# Nanobody recognition of a DUF1311 domain-containing protein

The target was a DUF1311 domain-containing protein from Euryhalocaulis.

Target sequence: MIEILALVLLIGGESQSGYDTLKTPSGADRTALADCLSAAREEGDAWQSCAGVVSDPCMDKPEGYTTVGMVACQARETALWDGYLNAWYRDARAALPGKTADDLRDVQRYWIEYRDAKCALPYAVFEGGTMAQPVAAGCMLEETASRALDLAGIVEMAGGDVEF

Starting nanobody, numbered sequentially along the chain: QVQLVESGGGLVQVGGSLRLSCVVSGSDKAIILMGWYRQAPGKRREMVADILPHGETEYAGSVKGRFTISRDNAKKTSYLQMNNVKPEDTGVYYCRLIMRSVYWGQGTQVTVSS

Folding the sequences together gives this model.
């Protein structure tokens, strides 16, 4: 019902195909995030600590180290969290009574507006998009991961199972 | 926990030089942006310089050509080389970094005397 748009970042100095490749998560990336979350659950650690598990190594590579590369690397992991967010949103709605499911939909729409407004603020703060771009991409990653995990918590409170 | 340790502040004569350092510890997360800000008494905190991991920089107009920011990514350290200092450079200098959140140091006083 609610569609969460993938982070769309404009780039000026890289080929479009190079950027598209770097921002696209692989099966190994999905496994790395799932394994981090599984280990955090088993050890009783905060699941939020897994934010960065894909993007940080990506940004350490030469192609990810540039301004455009840092944006792509963070978008790469954000896409994985967006997948979890949408799946857990659907699970939470399915597990909740109809009025409560409608309230959750409304909260999700407010959150999207909040996220977009919050993560646009770096462009006002950093007058020139160069510094703002990787900061805004980091904001999107953090917000998407945090919201996905909030939704996982709602699934659990409603008696459902959270799968990675 | 992320900790920022600032050093190098103090008294410097007009036209002199001073080097500030900020060492980051307590996290292995990538540092997206490192920078220095300053605040004179009764004024807003203002940007002095920012630097990205690959070395791209941005400076306040009032310090361009006199101050140089650099970073050592392996040591998680930023440096602010302040040359040809002026009385208007007096203030508390704050290290600031952005991982996915913003972190500030406690500030180090720089006093430019004639």
């Amino acid at each position: 019902m609610i569609e969460i748009l993938a982070l769309v970042l404009l780039i000026g100095g890289e080929s479009q195909s190079g950027y598209d490749t770097l921002k696209t998560p692989s099966g190994a990336d999905r496994t790395a995030l799932a394994d981090c979350l599984s280990a955090a659950r088993e050890e009783g650690d905060a699941w939020q600590s897994c934010a960065g598990v894909v993007s940080d190594p990506c940004m350490d590579k030469p192609e990810g180290y540039t301004t455009v590369g840092m944006v792509a690397c963070q978008a790469r992991e954000t896409a994985l969290w967006d997948g979890y967010l949408n799946a857990w949103y659907r699970d939470a709605r399915a597990a909740l009574p109809g009025k409560t499911a409608d309230d959750l939909r409304d909260v999700q729409r407010y959150w999207i507006e909040y996220r977009d407004a919050k993560c646009a603020l770096p462009y006002a703060v950093f007058e020139g998009g160069t510094m703002a771009q990787p900061v805004a991409a980091g904001c999107m990653l953090e917000e998407t991961a945090s919201r996905a995990l909030d939704l996982a918590g709602i699934v659990e409170m409603a008696g459902g199972d959270v799968e990675f | 926990q992320v900790q920022l340790v600032e050093s190098g502040g103090g008294l410097v004569q007009v036209g002199g030089s001073l080097r500030l350092s900020c060492v980051v510890s307590g996290s292995d997360k990538a540092i997206i942006l490192m920078g220095w800000y300053r605040q004179a008494p009764g004024k807003r905190r203002e940007m002095v310089a920012d630097i990205l991991p690959h070395g791209e920089t941005e400076y306040a107009g009032s310090v361009k050509g006199r101050f140089t920011i650099s970073r050592d990514n392996a040591k998680k350290t930023s440096y602010l080389q302040m040359n040809n200092v002026k009385p208007e450079d007096t203030g508390v200098y704050y290290c600031r970094l952005i991982m996915r959140s913003v972190y500030w140091g406690q500030g180090t006083q720089v006093t430019v005397s004639s």

All structures and effects on binding described here were computed predictions, not measurements.

## A30S, I32L and L52F

Combining A30S and I32L in the nanobody's CDR1 with L52F in CDR2 reduced predicted binding. In the starting design, A30 had rested on target D56, I32 on target M70 and P134, and L52 on target M131. The variant could not be placed reliably, so its contacts were unknown, although reshaping these nonpolar side chains may have spoiled their fit. The starting sequence remained the working design.

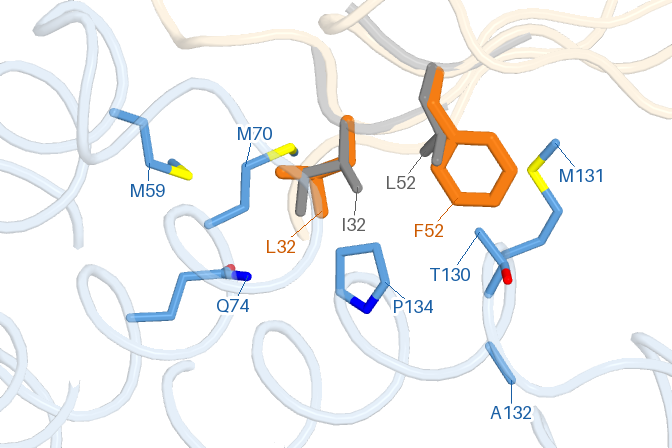
L52F and I32L overlaid on the earlier pose near target M70, M131 and P134, with old side chains gray, new ones orange and target residues blue. These views use one predicted model apiece and draw its polar contacts as dashes; the description keeps to bonds found in a majority of the models.

## L33S

The single CDR1 substitution L33S ranked lower and was dropped. L33 had lain against F126 in a target helix, and with serine no dependable binding mode emerged. Leucine offers an aromatic ring a broad nonpolar surface, which the small, polar serine probably could not replace.

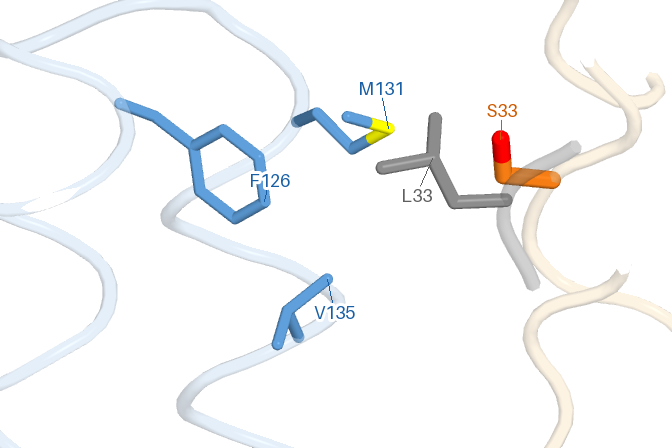
L33S beside target F126, M131 and V135.

## I32L, D50Y and I98T

Together, I32L, D50Y and I98T, one in each CDR, were predicted to be damaging and were not kept. I32 had contacted target M70 and P134, while D50 had met target M131 and I98 target V135. The new complex was too uncertain to interpret. A hydroxyl beside valine, a bulky tyrosine or altered branching at position 32 could each have disturbed this hydrophobic patch.

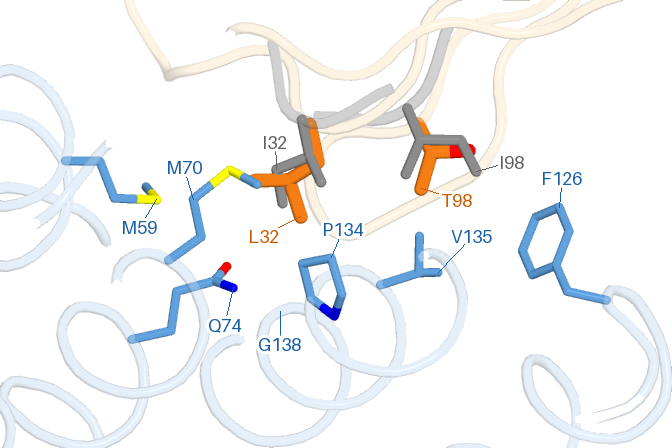
I32L and I98T near target M70, F126, P134 and V135.

## K29N, L33I and L52F

The variant with K29N and L33I in CDR1 and L52F in CDR2 ranked worse, leaving the working design unchanged. K29 had hydrogen-bonded to the target backbone at S49 and A51, and the leucines had covered target F126 and M131. Asparagine may have lacked lysine's reach, but without a trustworthy pose no single substitution could be blamed.

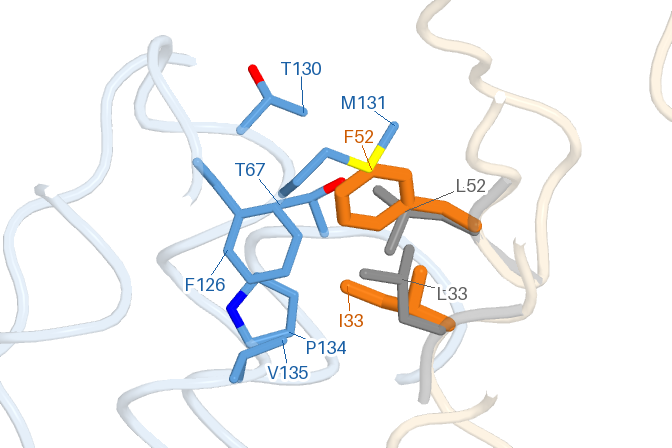
L52F and L33I superimposed on the earlier pose, with target T67, F126 and M131.

## I51S and I98P

The predicted effect of I51S in CDR2 with I98P in CDR3 was negative, and both were discarded. I51 had only grazed target M131, whereas I98 had sat against target V135. The variant's placement was uncertain. Proline restricts the backbone and serine removes hydrophobic bulk, so the nanobody's own conformation may have suffered.

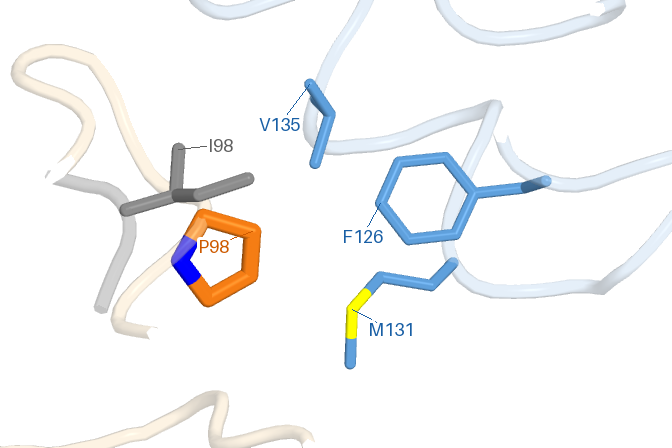
I98P with target F126, M131 and V135.

## L33V, E58F and I98V

Predicted binding was reduced by L33V, E58F and I98V, spread over the three CDRs, and none was retained. L33 and I98 had reached target F126 and V135, respectively, while E58 had hardly met target M131. No convincing complex was obtained. The shorter valines may have fallen short of their partners, although the new phenylalanine could also have contributed.

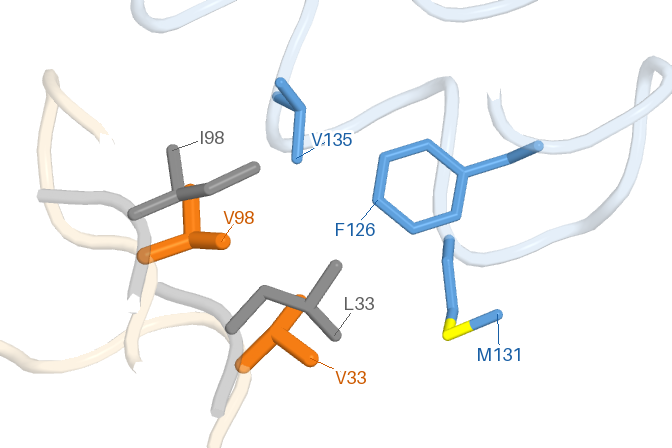
L33V and I98V near target F126, M131 and V135.

## K29H, H54N and T57A

With K29H in CDR1 and H54N and T57A in CDR2, the variant ranked higher and became the working design. Position 29 gave up its hydrogen bonds to the backbone of target S49 and A51, and the histidine instead lay against target D56 and hydrogen-bonded to it. H54 had touched target Y65, T66 and T67, with a hydrogen bond to T67. N54 kept the loop residues Y65 and T66 and made a backbone-to-backbone hydrogen bond with Y65. Position 57 stayed marginal to target M131.

Elsewhere, A30 gained target M59, while I32 lost target M70, P53 its hydrogen bond to target Y65, and E56 its packing against target T130. The new interactions plausibly outweighed these losses, but the substitutions' contributions could not be separated.

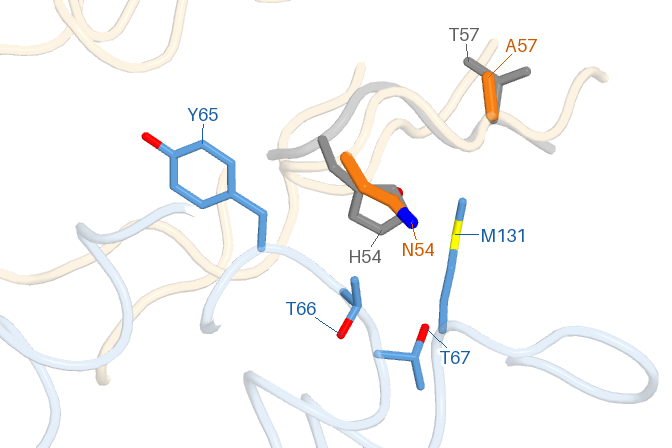
H54N and T57A with target Y65, T66, T67 and M131.

## I32M

On its own, I32M in CDR1 improved predicted binding and was carried forward. Isoleucine had touched target P134, whereas methionine reached the helical target residues M59 and M70. Its longer, flexible, unbranched side chain probably fitted better among these methionines. Neighbouring contacts shifted too: L52 moved from target M131 to T67, I98 took over target F126 from L33, and D50 left target M131.

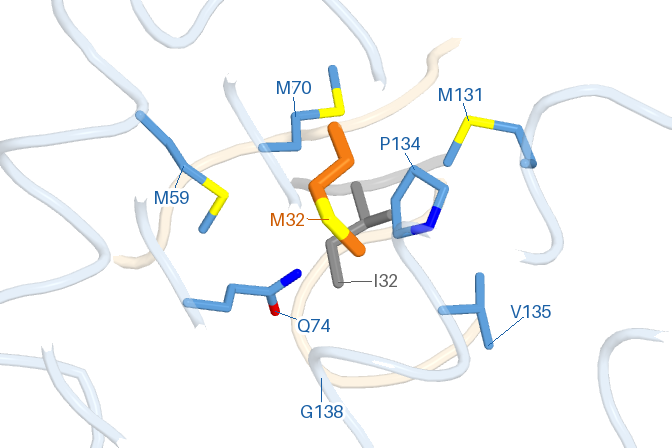
I32M among target M59, M70, M131 and P134.

## D28F, L52K and R100T

The combination of D28F, L52K and R100T ranked far lower and was rejected. R100 in CDR3 had formed a salt bridge with target E142 and a hydrogen bond to the backbone of target A51. L52 had leaned on target T67, and D28 in CDR1 had merely skirted target D56 and D60. The variant had no reliable pose. Threonine lacks both the charge and the length of arginine, making the loss of the salt bridge a likely but unisolated cause.

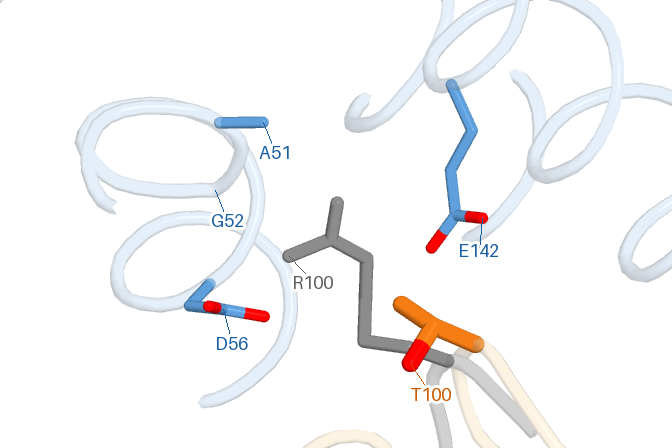
R100T overlaid on the earlier pose, with target A51, D56 and E142.

## E56D and M99A

E56D in CDR2 and M99A in CDR3 were jointly predicted to be advantageous and entered the working design. Neither nanobody position held a persistent target contact before or after, so the contacts did not explain the gain.

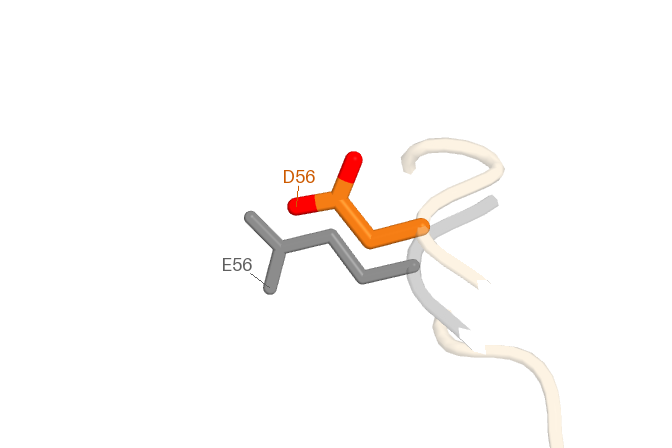
The nanobody's E56D, with no target residue near enough to be drawn.

## D28K, S101D and V102T

Adding D28K in CDR1 and S101D and V102T in CDR3 gave a variant that ranked better and became the working design. Position 28 only brushed target D56 in either form, and positions 101 and 102 made no lasting contact. Replacing a negative charge with a positive one near an acidic surface may have helped, but no direct interaction accounted for the result.

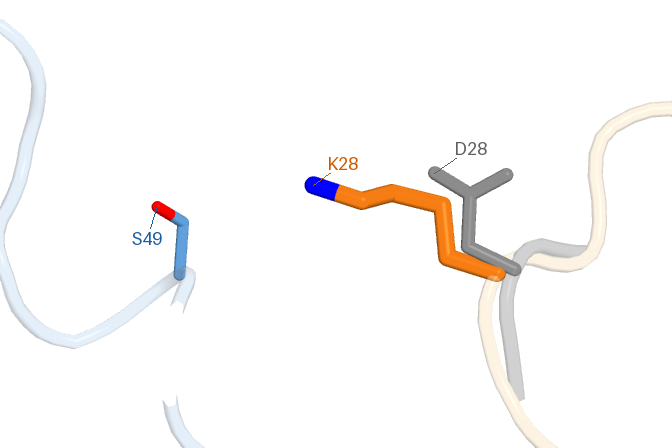
D28K with target S49.

## H29N and L33A

The CDR1 pair H29N and L33A had a negative predicted effect and was set aside. H29 had both pressed against target D56 and hydrogen-bonded to it, whereas asparagine scarcely reached it. A33 retained the contact with target M131 that L33 made in the working design. E58 gained a hydrogen bond to target T130, but M32, L52 and P53 lost target M131, T67 and M70, respectively. Both the weaker contact at position 29 and this wider loosening may have mattered.

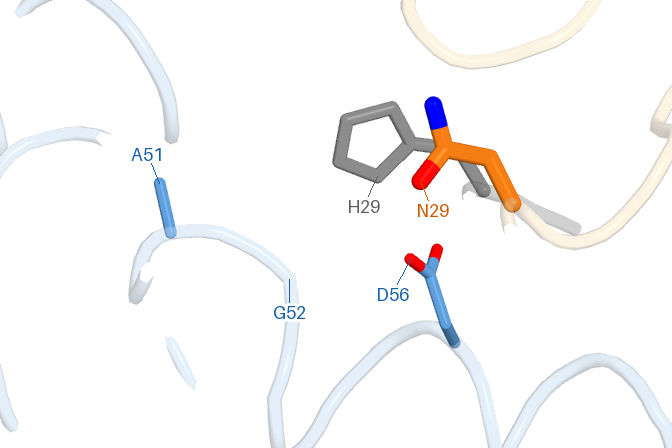
H29N near target A51, G52 and D56.

## H29R, A30D and L33I

Predicted binding was greatly reduced by H29R, A30D and L33I in CDR1, so the working design stood. Alongside H29, A30 had fitted against target D56 and M59, its backbone hydrogen-bonded to that aspartate, while L33 had touched target M131. The variant could not be positioned with confidence. A carboxylate at position 30 might have been crowded and repelled by target D56, although it was not tested alone.

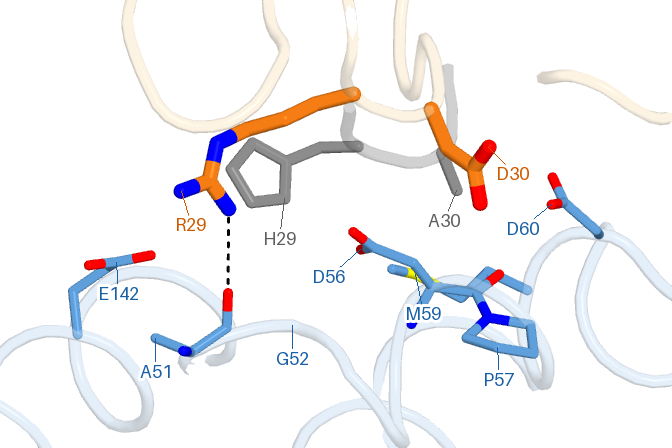
H29R and A30D with target D56, M59, D60 and E142.

## L33V, P53V and N54L

The variant carrying L33V in CDR1 with P53V and N54L in CDR2 ranked far worse and was not adopted. P53 had nestled against target Y65 and M70, N54 against target Y65, and L33 against target M131. No credible arrangement replaced these contacts. Losing proline's rigidity and asparagine's suitability for turns may have reshaped CDR2, in addition to any cost of shortening residue 33.

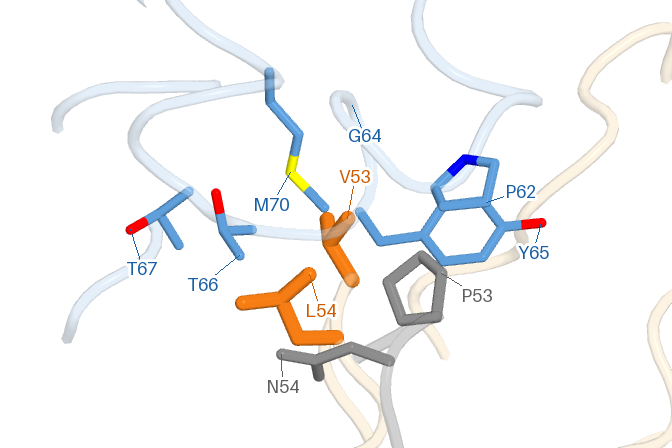
P53V and N54L laid onto the earlier pose, near target Y65, T66, T67 and M70.

## M32I

The CDR1 reversion M32I ranked lower, and methionine was retained. In the working design M32 spanned target M59, M70, M131 and P134, of which isoleucine kept only M70 and P134. L33 regained target F126, L52 moved from target T67 to M131, and N54 recovered its backbone hydrogen bond with target Y65, while I98 lost target F126 and M131. These rearrangements apparently did not make up for methionine's broader reach.

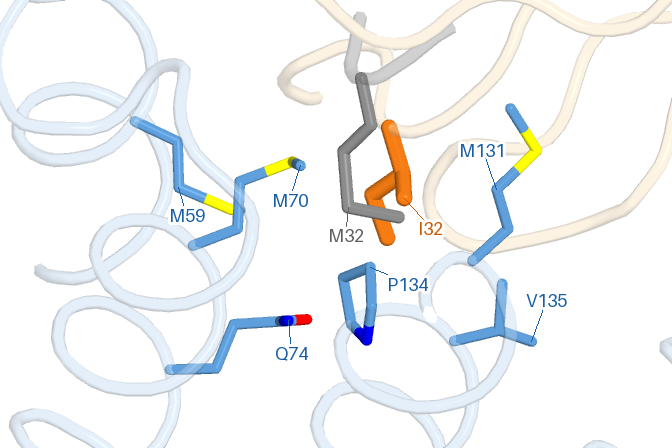
M32I among target M59, M70, M131 and P134.

## K28N, H29R and M32F

K28N, H29R and M32F, all in CDR1, were together predicted to be strongly damaging and were not kept. N28 stayed peripheral to target D56, and R29 still lay against that residue, exchanging the hydrogen bond for a salt bridge. F32 kept methionine's partners and added target Q74, while I98 lost target M131. These contacts did not explain so large a decline, although the rigid ring or the long arginine may have fitted with strain.

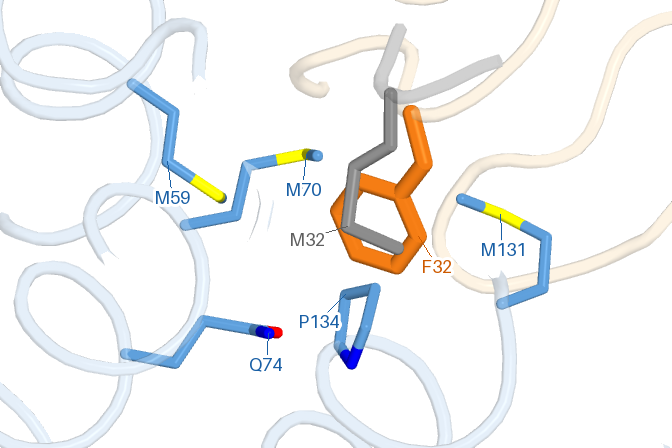
M32F with target M59, M70, Q74, M131 and P134.

## The final design and the target's preferences

The best design carried D28K, K29H, I32M, H54N, E56D, T57A, M99A, S101D and V102T. It ranked far higher than the starting nanobody, and its interface was predicted with confidence.

Final sequence: QVQLVESGGGLVQVGGSLRLSCVVSGSKHAIMLMGWYRQAPGKRREMVADILPNGDAEYAGSVKGRFTISRDNAKKTSYLQMNNVKPEDTGVYYCRLIARDTYWGQGTQVTVSS

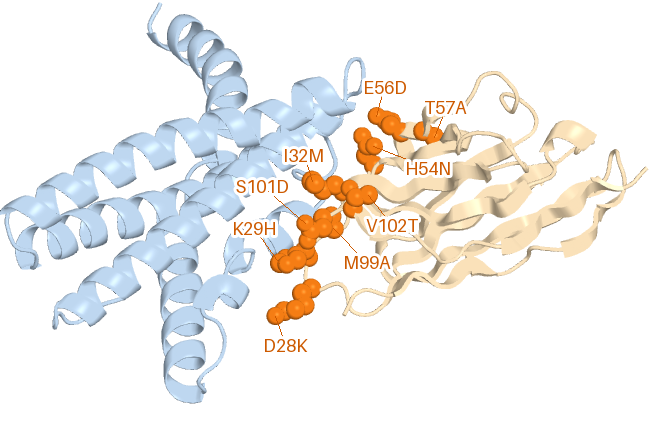
The whole final complex, with the target pale blue, the nanobody pale orange and side chains that differ from the start as orange spheres.

The predictions favored a hydrophobic centre flanked by polar contacts to acidic residues. The clearest preference was for flexible methionine at nanobody position 32, against target M59, M70, M131 and P134, since single substitutions in both directions placed it above isoleucine. Leucine was preferred to serine at position 33, and every other variant that replaced it also ranked lower.

Evidence elsewhere came from combined substitutions and was less certain. It favored a hydrogen-bonding H29 and a small A30 at target D56, and a positively charged R100 at target E142. In CDR2 it favored nonpolar L52, rigid P53 and polar N54 along target Y65, T67 and M70, and in CDR3 a hydrophobic I98 on target F126 and M131.

The predictions argued against a small polar residue at 33 and, more tentatively, against arginine or asparagine at 29, an acid at 30, an aromatic ring at 32 or 52, smaller side chains at 98, and the loss of P53 or R100. Additional contacts alone did not ensure better predicted binding.